A tyrosine in a loop of the target, a YCII-related domain-containing protein from a Myxococcales bacterium, marked one side of a largely helical site rich in methionine. The binder was a nanobody (VHH), and both chains are numbered sequentially, without an antibody numbering scheme.

Target sequence: MADFMFLYRASAEANQRAMGTPEAARASMQAFMTWIQELERKGHVKDYGQPLDRAGKVVRGPGVATDGPFTELKDLVLGFTLIQAESLEEAARLAEGCPMLQGEASVEVRPIAQANY

Starting binder: EVQLLESGGGLVQAGDSLRLSCAASGRLFGMFDMGWFRQAPGKEREFVAAISRSDESTYYADSVKGRFTISRDNAKNTVYLQMNSLKPEDTAIYYCAAGFTRGDNLEDFEKYVMYWGQGTQVTVSS

Modelled complex:
Amino acid sequence: MADFMFLYRASAEANQRAMGTPEAARASMQAFMTWIQELERKGHVKDYGQPLDRAGKVVRGPGVATDGPFTELKDLVLGFTLIQAESLEEAARLAEGCPMLQGEASVEVRPIAQANY
Amino acid sequence: EVQLLESGGGLVQAGDSLRLSCAASGRLFGMFDMGWFRQAPGKEREFVAAISRSDESTYYADSVKGRFTISRDNAKNTVYLQMNSLKPEDTAIYYCAAGFTRGDNLEDFEKYVMYWGQGTQVTVSS
């Protein structure tokens, strides 16, 4: 088993469509929770992660910080989950079930660097 | 599937205190805003209190401000409602709820509730 980060990404417009009313937000979150709980039942979830707020800053050095370039980027990181799987290929297959993919969202799957001992 | 189980209800006298607990199943507790609602006989269910998943900020109905305190213990997957200075009009079935609001706006919590508990009866006699 190795560890992988799922990074959930969408444009501001896609996120507004999925989450912009209470009804849409509840339906989207219920679908997501159903999917992630199935992954947990199969032993793949290490940490459910957290949703991320749209607000942010980009810091490039001491005293060098700007509000995030969210208007310049079409794609925001909306949240993350920590997953365990046998390989990157398996982790990517697990991500294919994510209901956010039915919108204009994506799941970026990144291996966690292992410590060398 | 999140299961919510309330406890701590009962019969008390006006002026007494009670503490309600709500145990959540599973590892998802930390992802939810949590809250309490109540339903008196013949009335609609009404909001009582909510607590944020992220910073434990709270929001209360005006009728309970200063008397009720909501809190959470993420290590125990439990949310609490401390009810002080109870009045007969506090008599109701109390429901635990879990939801996922947008941003910091607990004022709208009811619209975002995804899971409900079965309820626990609180009866306050005069």

All structures and changes in binding were predicted by computation, and none was confirmed by measurement. Initially, the binder's CDR1 lay against target M33, Q37, E40 and that tyrosine, Y48, while CDR3 reached from target M19 to Q30 and touched P51. Each trial was made on the best design so far, called the baseline, and compared with it.

In trial 1, with Y115W introduced into CDR3, binding was predicted to stay about the same. The tyrosine had only grazed target M33, whereas the larger indole rested against it. A salt bridge also appeared between binder R53 and target D53. These additions brought no clear benefit, and the baseline was unchanged.

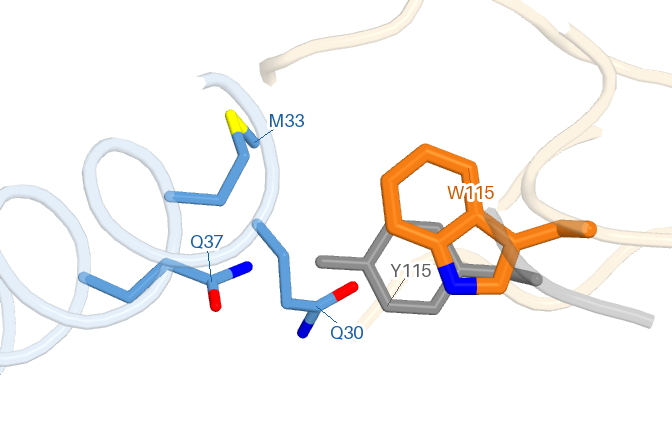
Y115W beside target Q30, M33 and Q37, with the old side chain in gray, the new one in orange and target residues in blue. The close-ups each come from a single predicted structure, whose polar contacts are dashed; the text follows the consensus of the predictions, so the two can differ.

In trial 2, R102Y in CDR3 made the nanobody a better predicted binder than the baseline. The arginine had contacted only target M19. The tyrosine lay against target Q16, M19, G20 and R54 and hydrogen-bonded to Q16 and R54. A flat ring with a polar tip probably suited this mixed surface, and removing a positive charge near target R54 may also have helped. R102Y was carried forward.

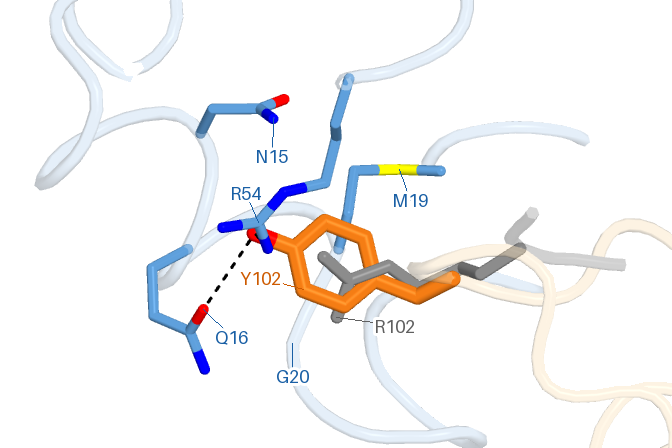
R102Y with target N15, Q16, M19, G20 and R54.

The edit in trial 3 was F100W in CDR3, and the predicted hold on the target was looser. Both rings contacted target M19, M29 and P51, so the extra bulk found no new partner. Nearby, binder Y102 lost contact with target G20 and shifted its hydrogen bond from Q16 to N15, suggesting that the indole disturbed the loop's fit. F100 was retained.

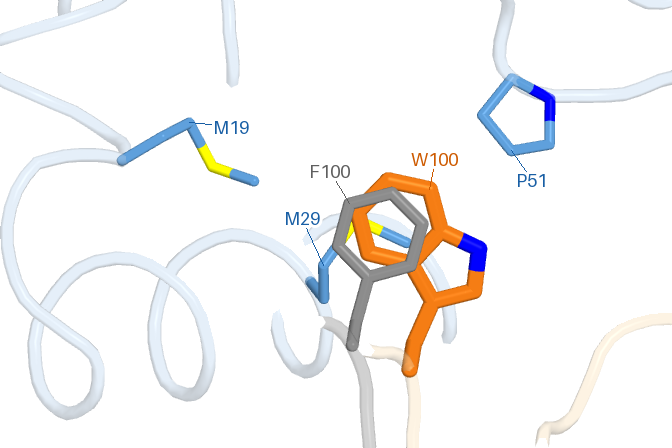
F100W with target M19, M29 and P51.

In trial 4, Y115F produced predicted binding equivalent to that of the baseline. In this baseline, the tyrosine hydrogen-bonded to target Q30. Phenylalanine, lacking the hydroxyl, leaned on target M33 instead. The polar and nonpolar contacts appeared roughly interchangeable, and the edit was not kept.

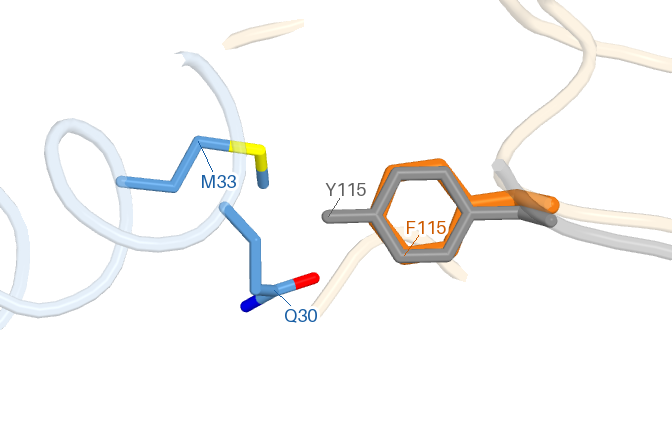
Y115F with target Q30 and M33.

When introduced together in trial 5, R27N, D104S, Y112L and Y115Q greatly impaired predicted binding. In CDR1, N27 replaced the salt bridge to target E40 with a neutral hydrogen bond. In CDR3, L112 kept target P22 but lost A25, and Q115 gave up the bond to target Q30 without finding a stable partner. S104 removed a negative charge near target D53, but any relief was evidently outweighed. The loss could not be assigned to one edit, and none was kept.

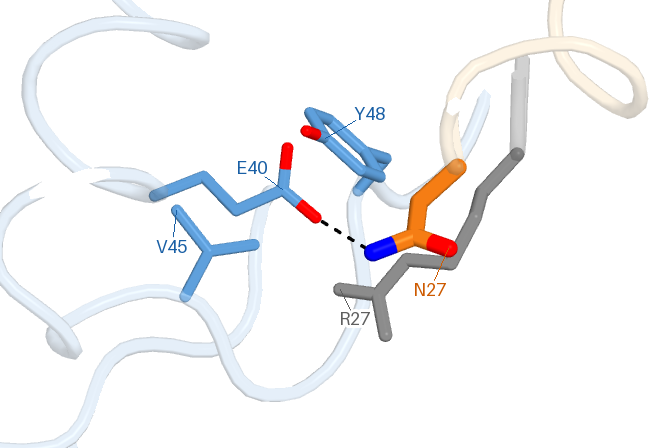
R27N with target E40, V45 and Y48.

In trial 6, the variant carrying L28F and G30P in CDR1 was predicted to engage the target more strongly than the baseline did. F28 kept the leucine's contacts with target M33 and Y48 but not Q37, while P30, like the glycine, only brushed target Q50. Binder M31 gained contacts with target F32 and Y48, and binder R27 bonded to the backbone of target V45. The ring may have fitted the methionine and tyrosine better, and proline may have stiffened the loop, but these effects were not separated. Both edits entered the baseline.

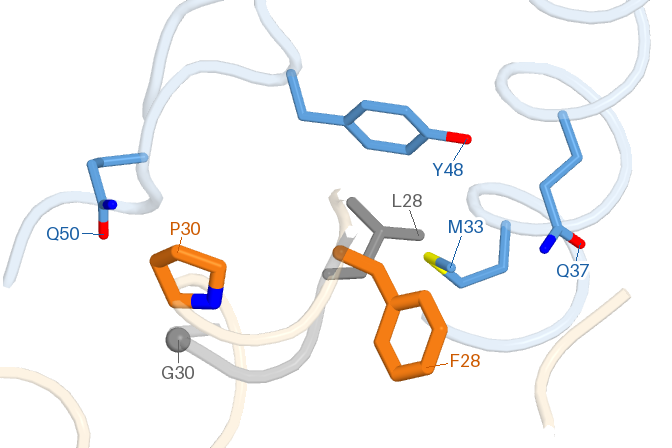
L28F and G30P with target M33, Q37, Y48 and Q50.

In trial 7, with F32L, F100Y, Y102S and Y115H introduced, binding was predicted to weaken. Binder L32 in CDR1 largely withdrew from target M33, and H115 exchanged the bond to target Q30 for a marginal contact with M33. Y100 preserved the phenylalanine's contacts, whereas the short S102 no longer held target Q16, M19, G20 or R54. The combined loss of aromatic surface was a plausible cause, and the baseline stood.

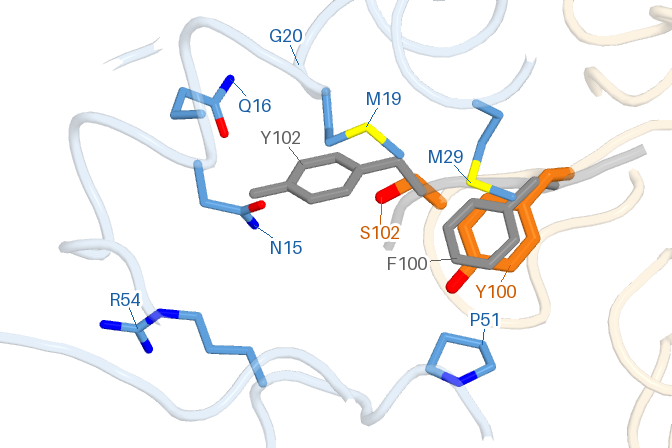
F100Y and Y102S with target N15, Q16, M19, G20, M29, P51 and R54.

In trial 8, F28L and Y102R made the nanobody a far poorer predicted binder than the baseline. Both restored starting residues. L28 regained target Q37, but binder M31 lost target F32 and P51. R102 only skimmed target Q16, M19 and G20, where the tyrosine had been seated and hydrogen-bonded to Q16. The result supported the value of the two rings as a pair, and both were retained.

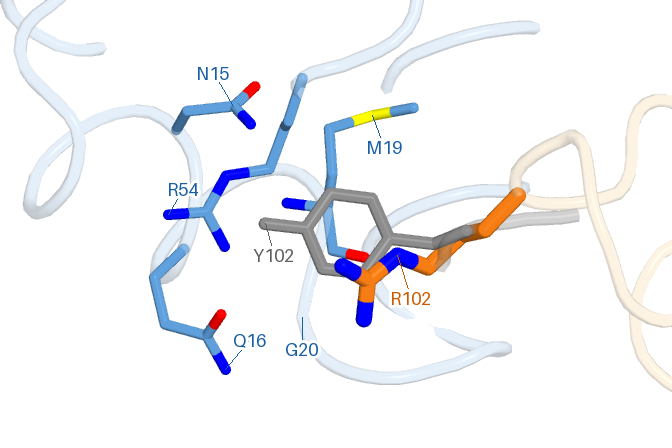
Y102R with target N15, Q16, M19, G20 and R54.

The edits in trial 9 were M31F, F100A, Y102G and Y112W, and the predicted hold was neither tighter nor looser. Of the methionine's partners, target F32, Y48 and P51, binder F31 kept only P51. A100 lost target M19 and P51 but kept M29, and G102 made no lasting contact. W112, however, extended from target P22 and A25 onto G20 and T21. That broader coverage may have offset the losses, although the contacts did not fully explain why removing two rings was tolerated. The baseline was unchanged.

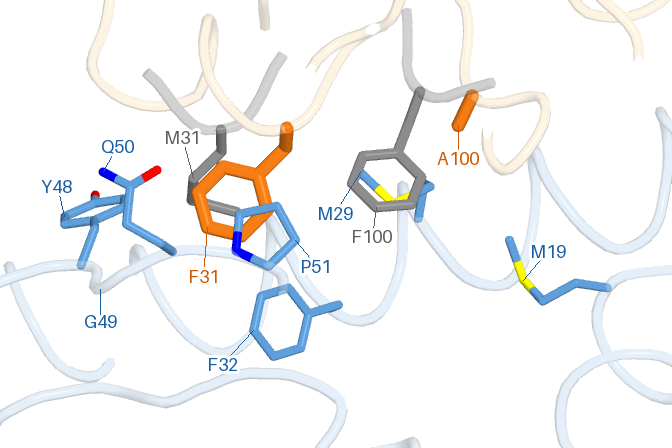
M31F and F100A with target M19, M29, F32, Y48, G49, Q50 and P51.

In trial 10, M31F, G99A, K111D and M114Q produced tighter predicted binding than the baseline. This time F31 gave up target F32 but spanned M29, Y48, G49 and P51, and binder F28 added target I36 and Q37. In CDR3, A99, like the glycine, had no persistent target contact. D111 lost target P22 but kept the backbone hydrogen bond to target R26, and its negative charge may have suited that arginine better than lysine did. Q114 traded contacts with target M29 and Q30 for a hydrogen bond to the R26 backbone. Binder Y102 lost its bond to target Q16 but still lay against it. All four edits were carried forward, with their separate contributions unresolved.

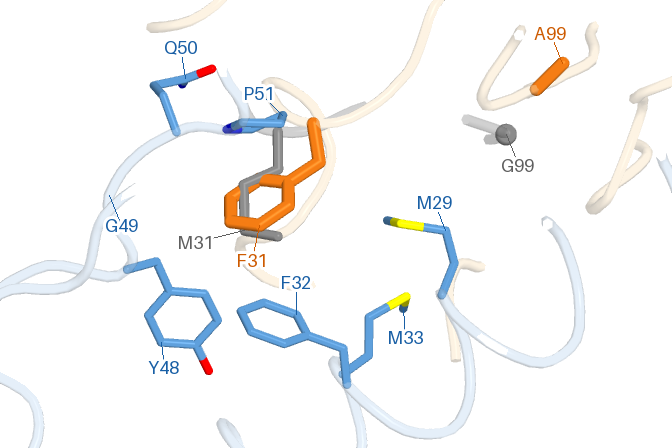
M31F and G99A with target M29, F32, M33, Y48, G49, Q50 and P51.

When introduced in trial 11, F28I and Y102F severely impaired predicted binding. The branched I28 kept target M33 and Y48 but lost I36 and Q37. F102 preserved the tyrosine's contacts and added target R54. Elsewhere, binder V113 and Q114 lost their hydrogen bonds to target R26. Because Y102 made no hydrogen bond to the target in this baseline, the missing hydroxyl offered no simple explanation, and the damage may have reflected a wider shift in fit. Neither edit was kept.

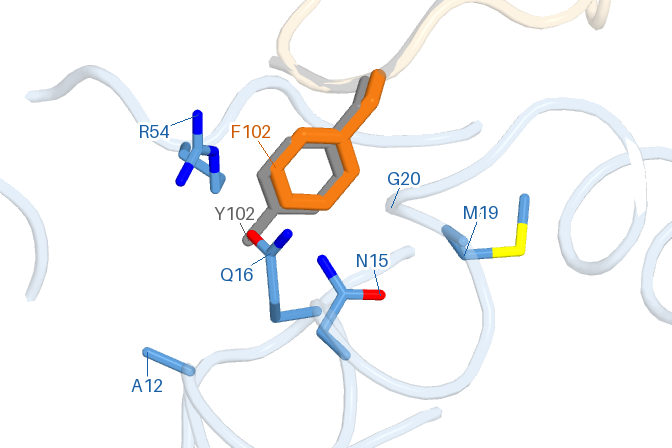
Y102F with target A12, N15, Q16, M19, G20 and R54.

In trial 12, the R27F variant was predicted to engage the target less strongly than the baseline did. The arginine had formed a salt bridge with target E40 and rested on Y48. The phenylalanine did neither and made only glancing contact with target M33 and Q37, while binder F28 lost target I36 and Q37. A long, positively charged side chain appeared better matched to this acidic spot, and R27 stayed.

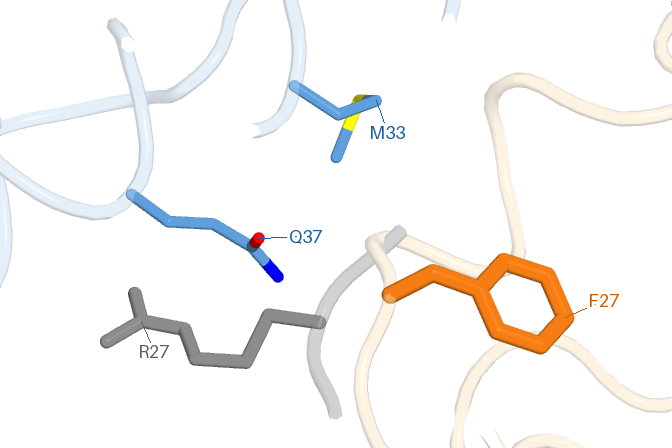
R27F with target M33 and Q37, with the old binder laid onto the new pose.

In trial 13, with F31V introduced, binding was predicted to weaken. Valine kept target P51 but no longer reached M29, Y48 or G49, and binder F28 again lost target I36 and Q37. New hydrogen bonds from binder R27 to the backbone of target V45 and K46 did not make up the difference. Valine was probably too short to bridge helix and loop, and F31 was retained.

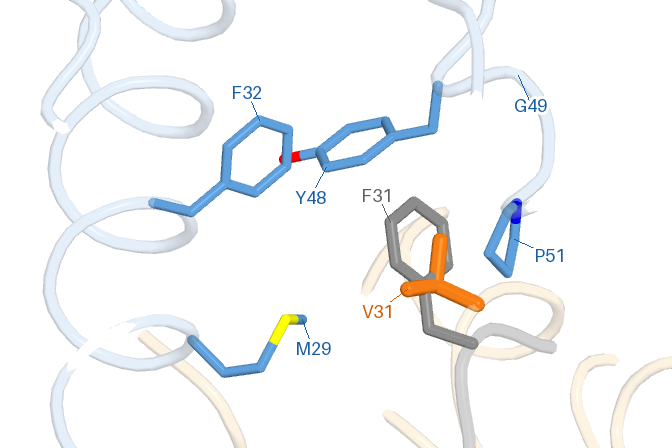
F31V with target M29, F32, Y48, G49 and P51.

In trial 14, R27S, F28G, D111N and Y115P made the nanobody a much poorer predicted binder than the baseline. No reliable pose emerged, so new contacts could not be described. The edits removed the charge that had paired with target E40, the ring that had covered target M33, I36, Q37 and Y48, and the tyrosine that had engaged target Q30 and M33. Losing these together probably left too little to anchor the binder, and the baseline stood.

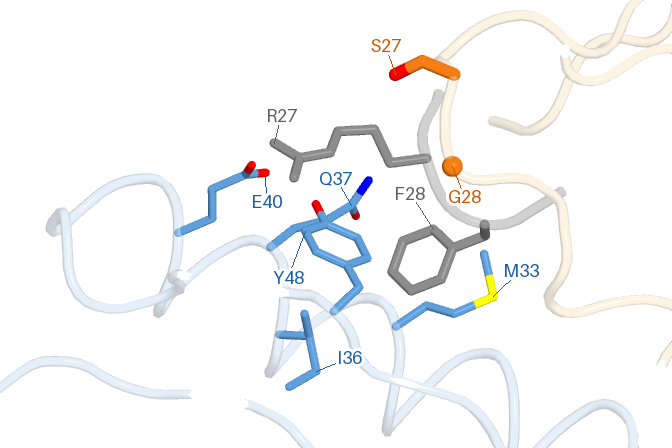
F28G and R27S with target M33, I36, Q37, E40 and Y48, with the variant laid onto the earlier design's pose.

The edits in trial 15 were R27L, R53K, D104K and V113L, and the predicted hold was much looser. L27 lost target E40 and Y48 and only grazed Q37. In CDR2, K53 touched target P51 in place of the salt bridge to target D53, and binder S54 lost its hydrogen bond to that aspartate. K104 removed a like-charge pairing with target D53 but found no partner, while L113 lost the backbone bond to target R26. The combined loss of polar anchors was a likely cause, and no edit was kept.

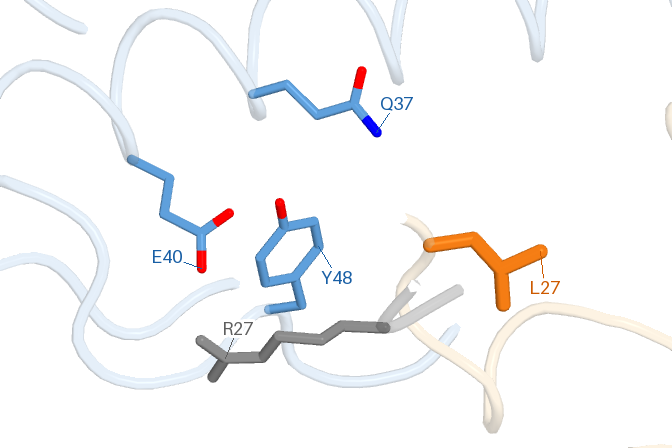
R27L with target Q37, E40 and Y48.

The best design overall came from trial 10 and was predicted to bind far better than the starting nanobody. It carried L28F, G30P, M31F, G99A, R102Y, K111D and M114Q.

Final binder: EVQLLESGGGLVQAGDSLRLSCAASGRFFPFFDMGWFRQAPGKEREFVAAISRSDESTYYADSVKGRFTISRDNAKNTVYLQMNSLKPEDTAIYYCAAAFTYGDNLEDFEDYVQYWGQGTQVTVSS

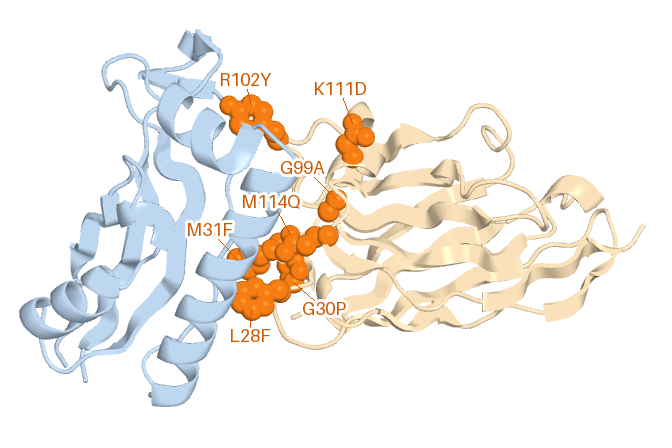
The whole final complex, with the target in pale blue, the binder in pale orange and side chains that differ from the start as orange spheres.

For this target, the predictions favored aromatic coverage of the methionine-rich surface, flanked by polar anchors. In CDR1, they favored phenylalanines at binder positions 28 and 31, together covering target M29, M33, I36, Y48 and P51, and arginine at 27 to pair with target E40. In CDR3, they favored phenylalanine over tryptophan at 100 and tyrosine over arginine at 102, both against target M19, although one variant carrying M31F and Y112W tolerated the loss of both rings. The best model also held target R26 through hydrogen bonds from the backbone of binder residues 111 and 113 and from Q114, and held target D53 through binder R53 and S54. Position 115 accepted tyrosine, phenylalanine or tryptophan about equally. The predictions argued against aliphatic replacements at 28, valine at 31, loss of the positive charge at 27, and stripping several polar anchors at once.